Tuning a minibinder against isopentenyl-diphosphate delta-isomerase

The target, an isopentenyl-diphosphate delta-isomerase from the bacterial candidate phyla: MVLLVNKNDEPQGFYDKFKAHREVKLHRAFSILIFNKKGQLLLQQRSKYKLIAPYLWSNTCCSHPLQGGLIGVIKEAQERLQEEMGFTCPLKLAFKFQYKVQYGYFFENEVDYVLIGKYEKNPKPNKKEALSWKWVNISALKEDIKQNPEKYTYWLKLILQNNAFKVA

The starting 79-residue minibinder: DQEKRDRIEALIDDYFKEIKRIRKRFPEDEGGTVNVTIRIRGDRASLTLRLRGLSEKAKRELIENAESMLDILREMVRD

In silico complex, binder last:
């Protein structure tokens, strides 16, 4: 299930996940970015079991929330972070943006909540969700995306290019 | 080929995750059962869904989700 939204990010009801991604329905998502004290971003490498963008390097964690309000979205994101990466921490909304992309049989059309947090220890990911992880310097990451864009998810590139993006 | 099998496995794994997400929205139905059989033979696929002890709304959502997944699975096996 996903939560459909209109262009003003207003809830429009629940909808089947597979249908939404086939019919290109606008739905809510979150993207979690975790920074350490050195300002490094925690990346994950998406597992082969991820339906969308398998094997690619991406931000710390992302998913499709069902909660209608920001407090609920943040709580759901903190729970998903624990399930997927083996830790949780307080999260804050940095900004929202909308994007579309196609990966194989599926389209993403999302209002994406970019949520930031801080954590110092290495993650313990669920291997069915993430194959690997690494801490990266933002400047080095931006350069590698430029040289090797196919290694990274489309939404990671858009997040880093957004004028509202700031290293936490 | 291996890449095709990996994509099919990813779809089926995501389908089982979706069943869990749908069921979390119906906590009153926690005692109910969902049994799924997926068969793939050559360029054909079928799905059997057995639902017991669930509300009509939960059943409708689970059926719609299964139908949507099966449509995609049938495209994948034919490619």
């Amino acid at each position: 299930m996903v939560l459909l939204v209109n262009k003003n990010d207003e809830p429009q009801g629940f909808y089947d996940k597979f249908k939404a991604h086939r019919e290109v329905k606008l739905h809510r998502a979150f993207s979690i970015l975790i920074f350490n004290k050195k300002g490094q971003l925690l990346l994950q490498q998406r597992s082969k079991y991820k339906l969308i963008a398998p094997y690619l390097w991406s931000n710390t964690c992302c998913s499709h929330p069902l909660q209608g309000g920001l407090i609920g979205v943040i709580k759901e994101a903190q729970e998903r972070l624990q399930e997927e990466m083996g830790f949780t921490c307080p999260l804050k909304l940095a900004f929202k943006f909308q994007y579309k992309v196609q990966y194989g049989y599926f389209f993403e059309n999302e209002v994406d909540y970019v949520l930031i947090g801080k954590y110092e220890k290495n993650p313990k990911p669920n291997k069915k969700e993430a194959l690997s992880w690494k801490w990266v310097n933002i400047s080095a990451l931006k350069e590698d995306i430029k040289q090797n864009p196919e290694k990274y998810t489309y939404w990671l590139k858009l997040i880093l290019q957004n004028n509202a993006f700031k290293v936490a | 080929d291996q890449e095709k099998r990996d994509r099919i496995e990813a779809l089926i794994d995501d389908y089982f995750k979706e069943i869990k997400r749908i069921r979390k929205r119906f906590p009153e139905d926690e005692g109910g059962t969902v049994n799924v059989t997926i068969r793939i033979r050559g360029d054909r696929a079928s799905l059997t869904l057995r639902l017991r002890g669930l509300s009509e709304k939960a059943k409708r959502e689970l059926i719609e989700n299964a139908e949507s997944m099966l449509d995609i699975l049938r495209e994948m096996v034919r490619d």

The site on the target combines helical residues (Lys17, Phe18, Lys19, Arg22, Arg80), strand residues (Phe14, Phe106) and loops carrying Met1, Asp16, Lys48 to Leu51, His64, Leu66, Tyr105, Lys128 and Glu129. The binder meets it with two helices.

Every structure and change in binding here comes from computation, not measurement. Each step makes replacements in the binder and is compared with the template, the best design up to that point.

Tyr15, on the binder's first helix, rests against the target's Phe18. Would Y15N make predicted binding worse or better?

Result: Worse. Asn15 only grazes Phe18, and the binder's Asn65 loses its hydrogen bond to the target's Asp16. The short amide probably covers the aromatic ring poorly, though the loss may owe as much to shifts elsewhere.

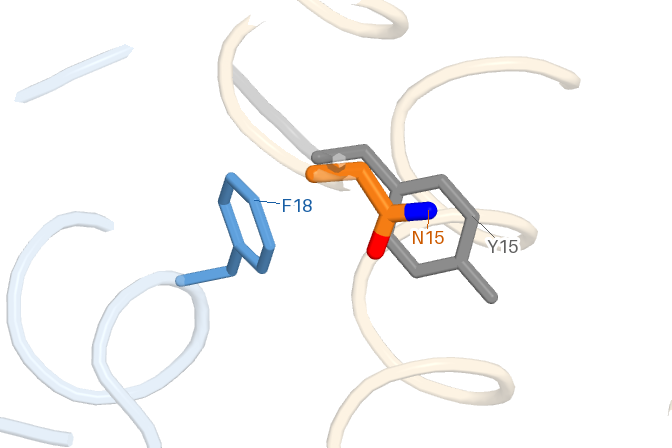
Y15N beside the target's Phe18, with the old side chain gray, the new one orange and target residues blue. These views use one predicted model apiece and draw its polar contacts as dashes; the text follows the consensus of the predictions, so the two can differ.

Ala10, on the first helix, lies against the target's Tyr49. Is A10Q a predicted improvement or a regression over the template?

Result: A large regression. The variant cannot be placed on the target with confidence, so its contacts are unknown. A plausible reading is that the helix runs too close to the Tyr49 loop to admit a longer side chain.

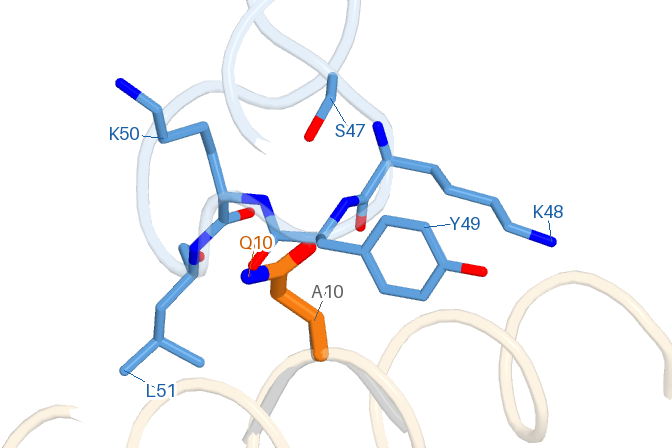
A10Q laid onto the template's pose, with the target's Ser47 to Leu51.

The binder's Arg21 hydrogen-bonds to the backbone of the target's His64 and sits near the like-charged Arg80, while Met69, on the second helix, touches the target's Phe18. Which tag fits the prediction for R21E+M69N: better, worse or tie?

Result: Worse, by a wide margin, and no reliable bound arrangement emerges. Glutamate cannot donate arginine's hydrogen bond, and asparagine puts a polar group in a greasy spot. Either could contribute, and this step cannot separate them.

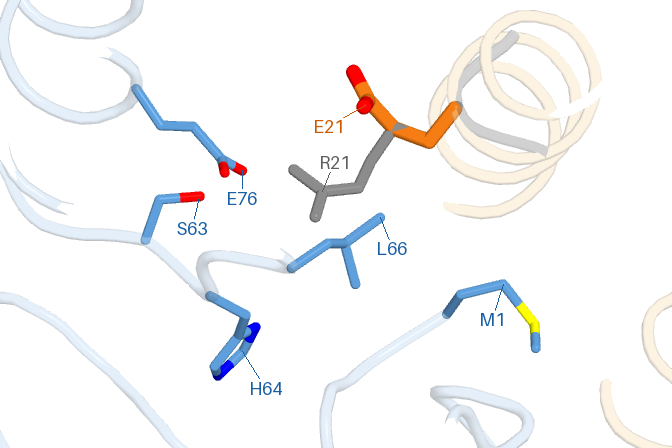
R21E laid onto the template's pose, with the target's Met1, His64, Leu66 and Glu76.

Consider D14W+K24R on the first helix. Asp14 forms a salt bridge with the target's Lys17 and touches Leu51, while Lys24 just brushes the target's Glu83. Does the pair raise, lower or preserve predicted binding?

Result: It lowers it. Trp14 lies against the target's Lys17, Phe18 and Leu51, but the salt bridge is gone, and Arg24 finds no lasting partner. The extra nonpolar contact may not repay the lost charge pair, although neither replacement is tested alone.

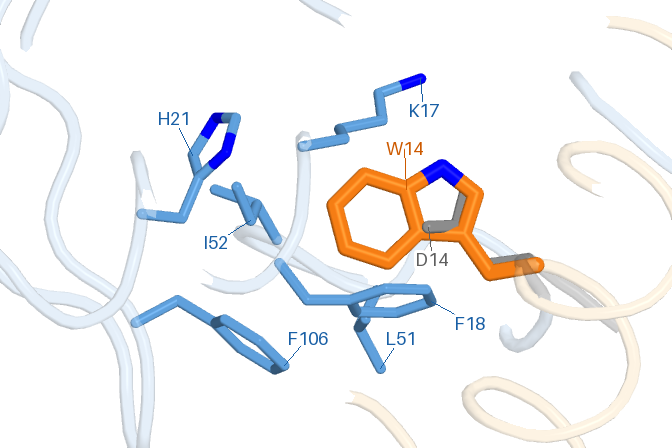
D14W with the target's Lys17, Phe18, Leu51 and Phe106.

Asp13, on the first helix, touches the target's Tyr49. Which way does predicted affinity move with D13Y?

Result: Sharply upward. Tyr13 keeps the Tyr49 contact, reaches the target's Lys128 and hydrogen-bonds to Glu129. Nearby, the binder's Ala10 now touches the target's Leu51, and its Glu9 pairs with Lys48. The ring probably bridges two target loops that aspartate is too short to span. This variant becomes the template.

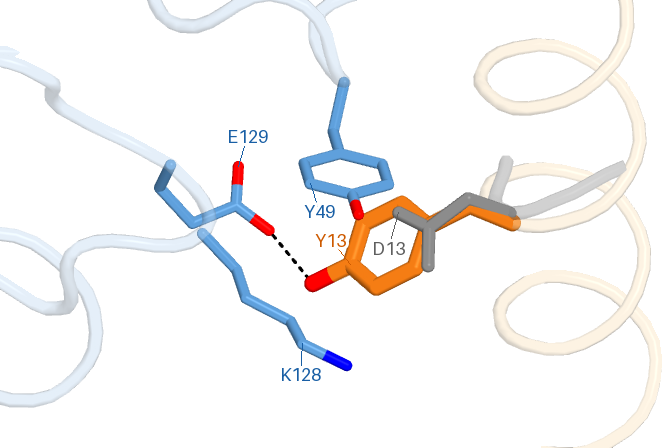
D13Y with the target's Tyr49, Lys128 and Glu129.

The binder's Tyr13 contacts the target's Tyr49, Lys128 and Glu129, and its Ile22, further along the helix, touches Met1. Would Y13F+I22V be expected to bind worse or better?

Result: Neither, so the template stays. Phe13 holds on to Tyr49 and Lys128 without the hydrogen bond, and Val22 drops away from Met1. This suggests that the ring at position 13 matters more than its hydroxyl.

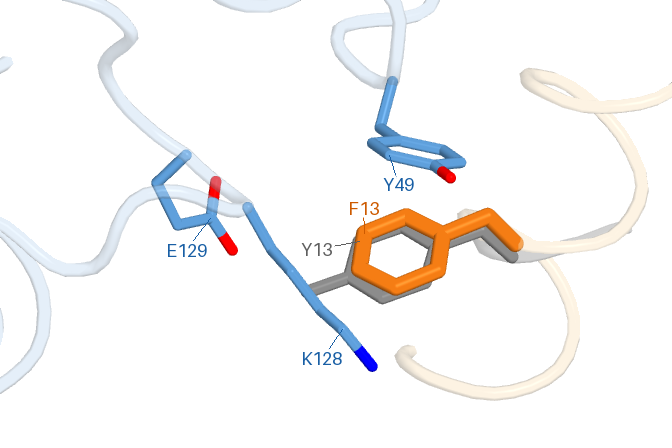
Y13F with the target's Tyr49, Lys128 and Glu129.

The binder's Ala10 now sits against both Tyr49 and Leu51 of the target. In modelled binding, is A10L an improvement or a regression?

Result: A large regression. Leu10 touches the target's Lys48 and Tyr49 but no longer Leu51, and the binder's Asp6 and Glu9 lose their salt bridges to Lys48. Since polar glutamine and nonpolar leucine both fare badly here, size is the likely problem.

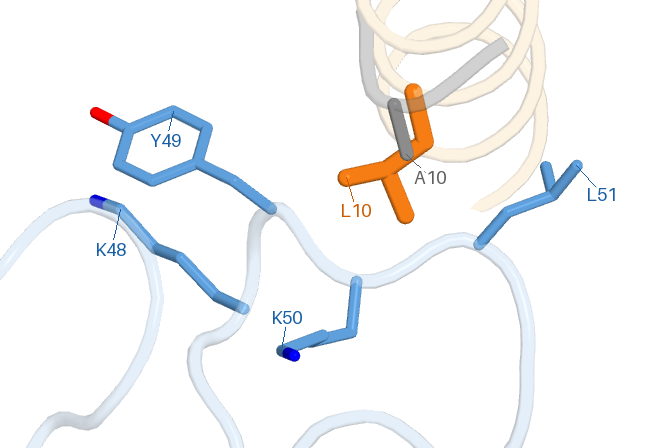
A10L with the target's Lys48, Tyr49, Lys50 and Leu51.

Glu64, on the second helix, leans on the target's Lys19 and forms a salt bridge with it. Does E64D earn a predicted tag of better, worse or tie?

Result: Tie. The shorter Asp64 gives up Lys19 and only skims the target's Asp16. The salt bridge seems to add little, as is common for charge pairs exposed to water.

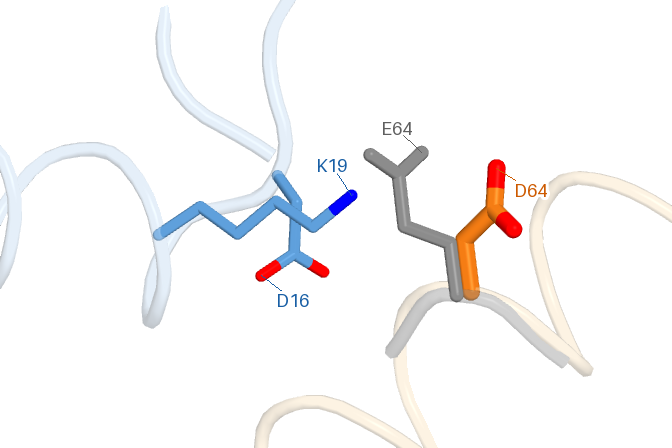
E64D with the target's Asp16 and Lys19.

Consider Y15E, which replaces the binder's tyrosine lying against the target's Phe18. Does it raise, lower or preserve computed binding?

Result: It preserves it. Glu15 hardly reaches Phe18, much like Asn15 earlier, so the lost ring contact cannot by itself explain both outcomes. The template now carries Tyr13, which may make it more forgiving, but the contacts do not settle the matter.

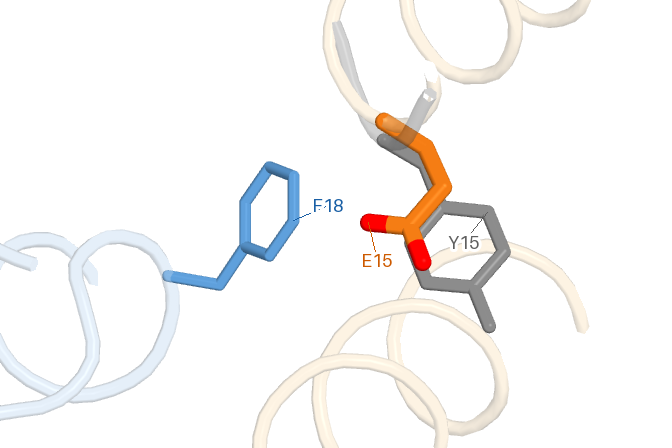
Y15E beside the target's Phe18.

Arg25, on the first helix, touches the target's Phe14, and the binder's Glu64 pairs with Lys19. In which direction does modelled affinity go with R25F+E64I?

Result: Upward. Phe25 nestles against the target's Met1, Phe14 and Leu66, while Ile64 trades Lys19 for contact with Asp16. An aromatic ring suits that nonpolar patch and is a plausible source of the gain, but the two replacements are not tested apart. Both go into the new template.

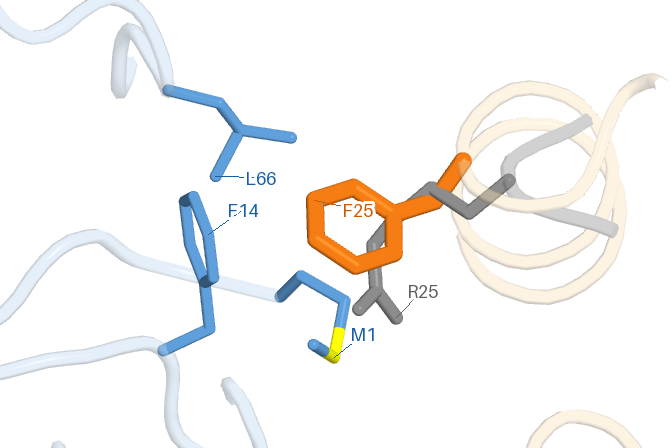
R25F with the target's Met1, Phe14 and Leu66.

Met76, late in the second helix, rests on the target's Tyr105. Would M76Y leave predicted binding worse or better?

Result: Neither. Tyr76 meets the same Tyr105 and picks up no further partner. Either side chain apparently supplies enough surface, and the template keeps methionine.

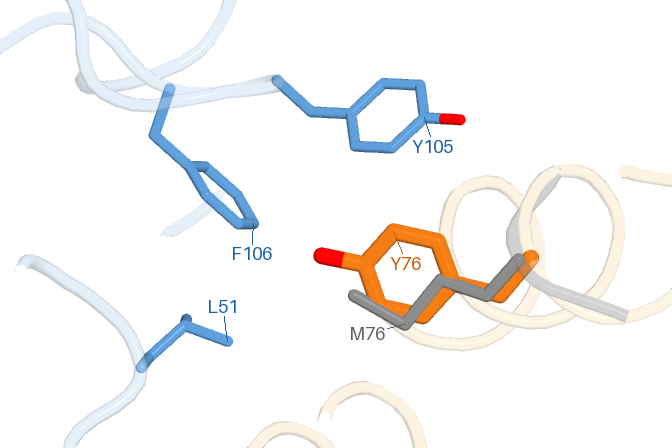
M76Y with the target's Leu51, Tyr105 and Phe106.

The binder's Glu18 hydrogen-bonds to the backbone of the target's Met1 and touches Lys17, while its Ile72 sits among the target's Phe18, Arg22 and Phe106. Is E18D+I72L predicted to be an improvement or a regression?

Result: A regression. Asp18 forms a salt bridge with the target's Lys17 but no longer reaches Met1, and Leu72 keeps the same neighbors as isoleucine. The missing backbone bond is the most visible suspect, though a poorer fit of leucine could also contribute.

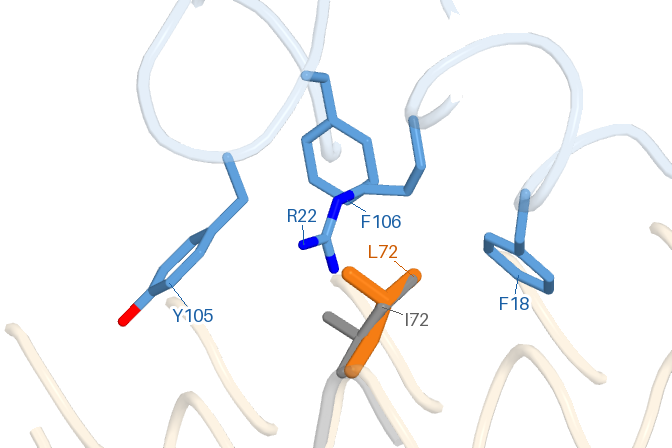
I72L with the target's Phe18, Arg22, Tyr105 and Phe106.

The binder's Arg21 bonds to the backbone of the target's His64, and its Phe25 covers Met1, Phe14 and Leu66. How should the prediction for R21E+F25K be tagged: better, worse or tie?

Result: Much worse. Glu21 has no stable partner, and Lys25 makes only glancing contact with Met1 and Phe14. Uncovering the nonpolar patch probably hurts. Glu21 also appears in an earlier steep drop, though again alongside another replacement.

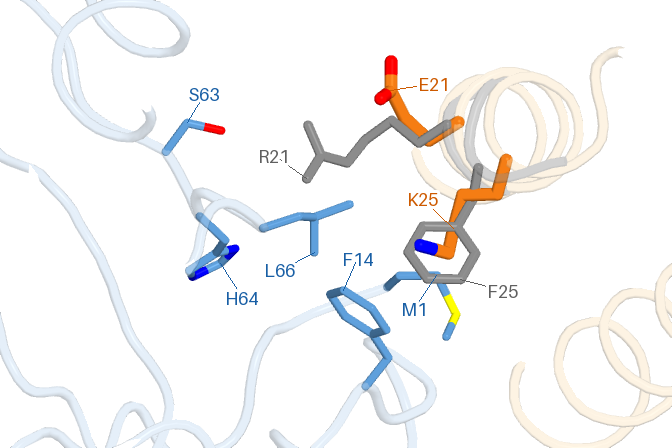
R21E+F25K with the target's Met1, Phe14, His64 and Leu66.

Consider I19L+M69A. The binder's Ile19 has no regular contact with the target, and its Met69 touches Phe18. Is predicted binding raised, lowered or preserved?

Result: Preserved. Leu19 also stays clear of the target, and even the small Ala69 still meets Phe18. Methionine's length seems unnecessary, although this does not show that a polar asparagine would be harmless.

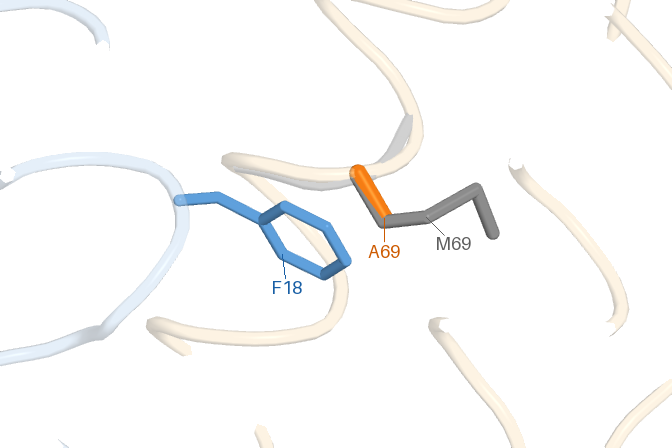
M69A beside the target's Phe18.

The binder's Arg21 donates a hydrogen bond to the backbone of the target's His64. Where does computed affinity go with R21H alone?

Result: It stays put. His21 makes no consistent contact with the target, so that bond appears dispensable. If Glu21 contributes to the earlier drops, its negative charge is a likelier cause than the lost bond.

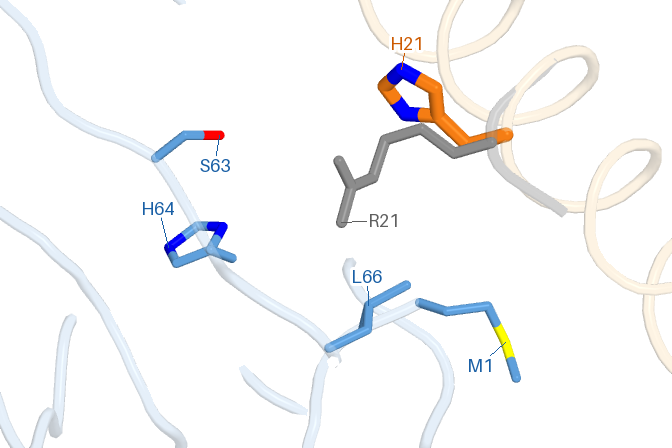
R21H with the target's Met1, Ser63, His64 and Leu66.

Arg7, early in the first helix, bonds to the backbone of the target's Lys50 and Leu51 in the starting design, but in the template it only grazes Leu51. Would R7E be expected to make binding worse or better?

Result: Neither. Glu7 just brushes the target's Tyr105. With so little contact either way, the position seems to tolerate a reversal of charge, and the template is unchanged.

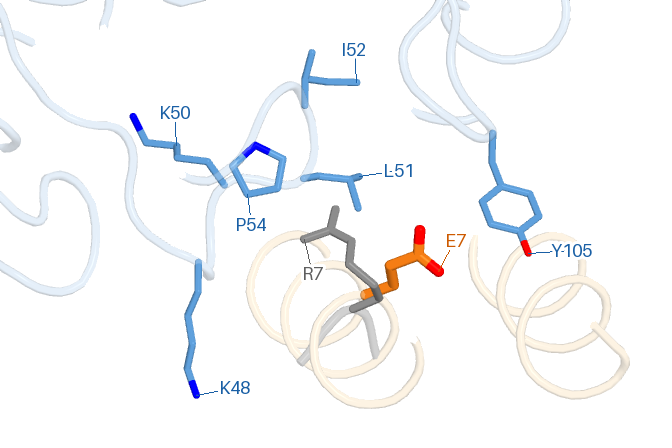
R7E with the target's Lys48, Lys50, Leu51, Pro54 and Tyr105.

The best design overall carries D13Y+R25F+E64I. It is predicted to bind far better than the starting design, and its interface is modelled with confidence.

Its sequence: DQEKRDRIEALIYDYFKEIKRIRKFFPEDEGGTVNVTIRIRGDRASLTLRLRGLSEKAKRELIINAESMLDILREMVRD

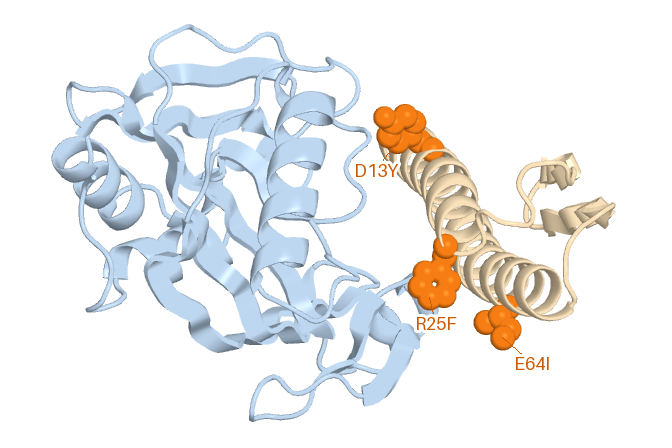
The whole final complex, with the target pale blue, the binder pale orange and side chains that differ from the start as orange spheres.

What does this target want from a binder? The predictions favor aromatic rings toward both ends of the first helix's contact surface. The clearest case is position 13, where tyrosine or phenylalanine spans the target's Tyr49 and Lys128. Phe25 covers the target's Met1, Phe14 and Leu66, though its gain comes jointly with Ile64. Position 10 needs to stay small, as alanine, against the Tyr49 loop.

In between, the predictions favor keeping the binder's Asp14 paired with the target's Lys17, and its Glu18 long enough to reach the Met1 backbone, both on evidence from paired replacements. The binder's Leu11, Tyr15, Met69 and Ile72 surround the target's Phe18. Its Asn65 and Ser68 bond to the target's Asp16, and its Glu75 pairs with Arg22, but these three are untested.

There is room for Glu7, Glu15, His21, Asp64, Ala69 or Tyr76 in the templates where each is tried. The predictions argue against bulk at position 10 and, in the starting design, asparagine at 15. Less directly, they also disfavor tryptophan at 14, glutamate at 21 and lysine at 25.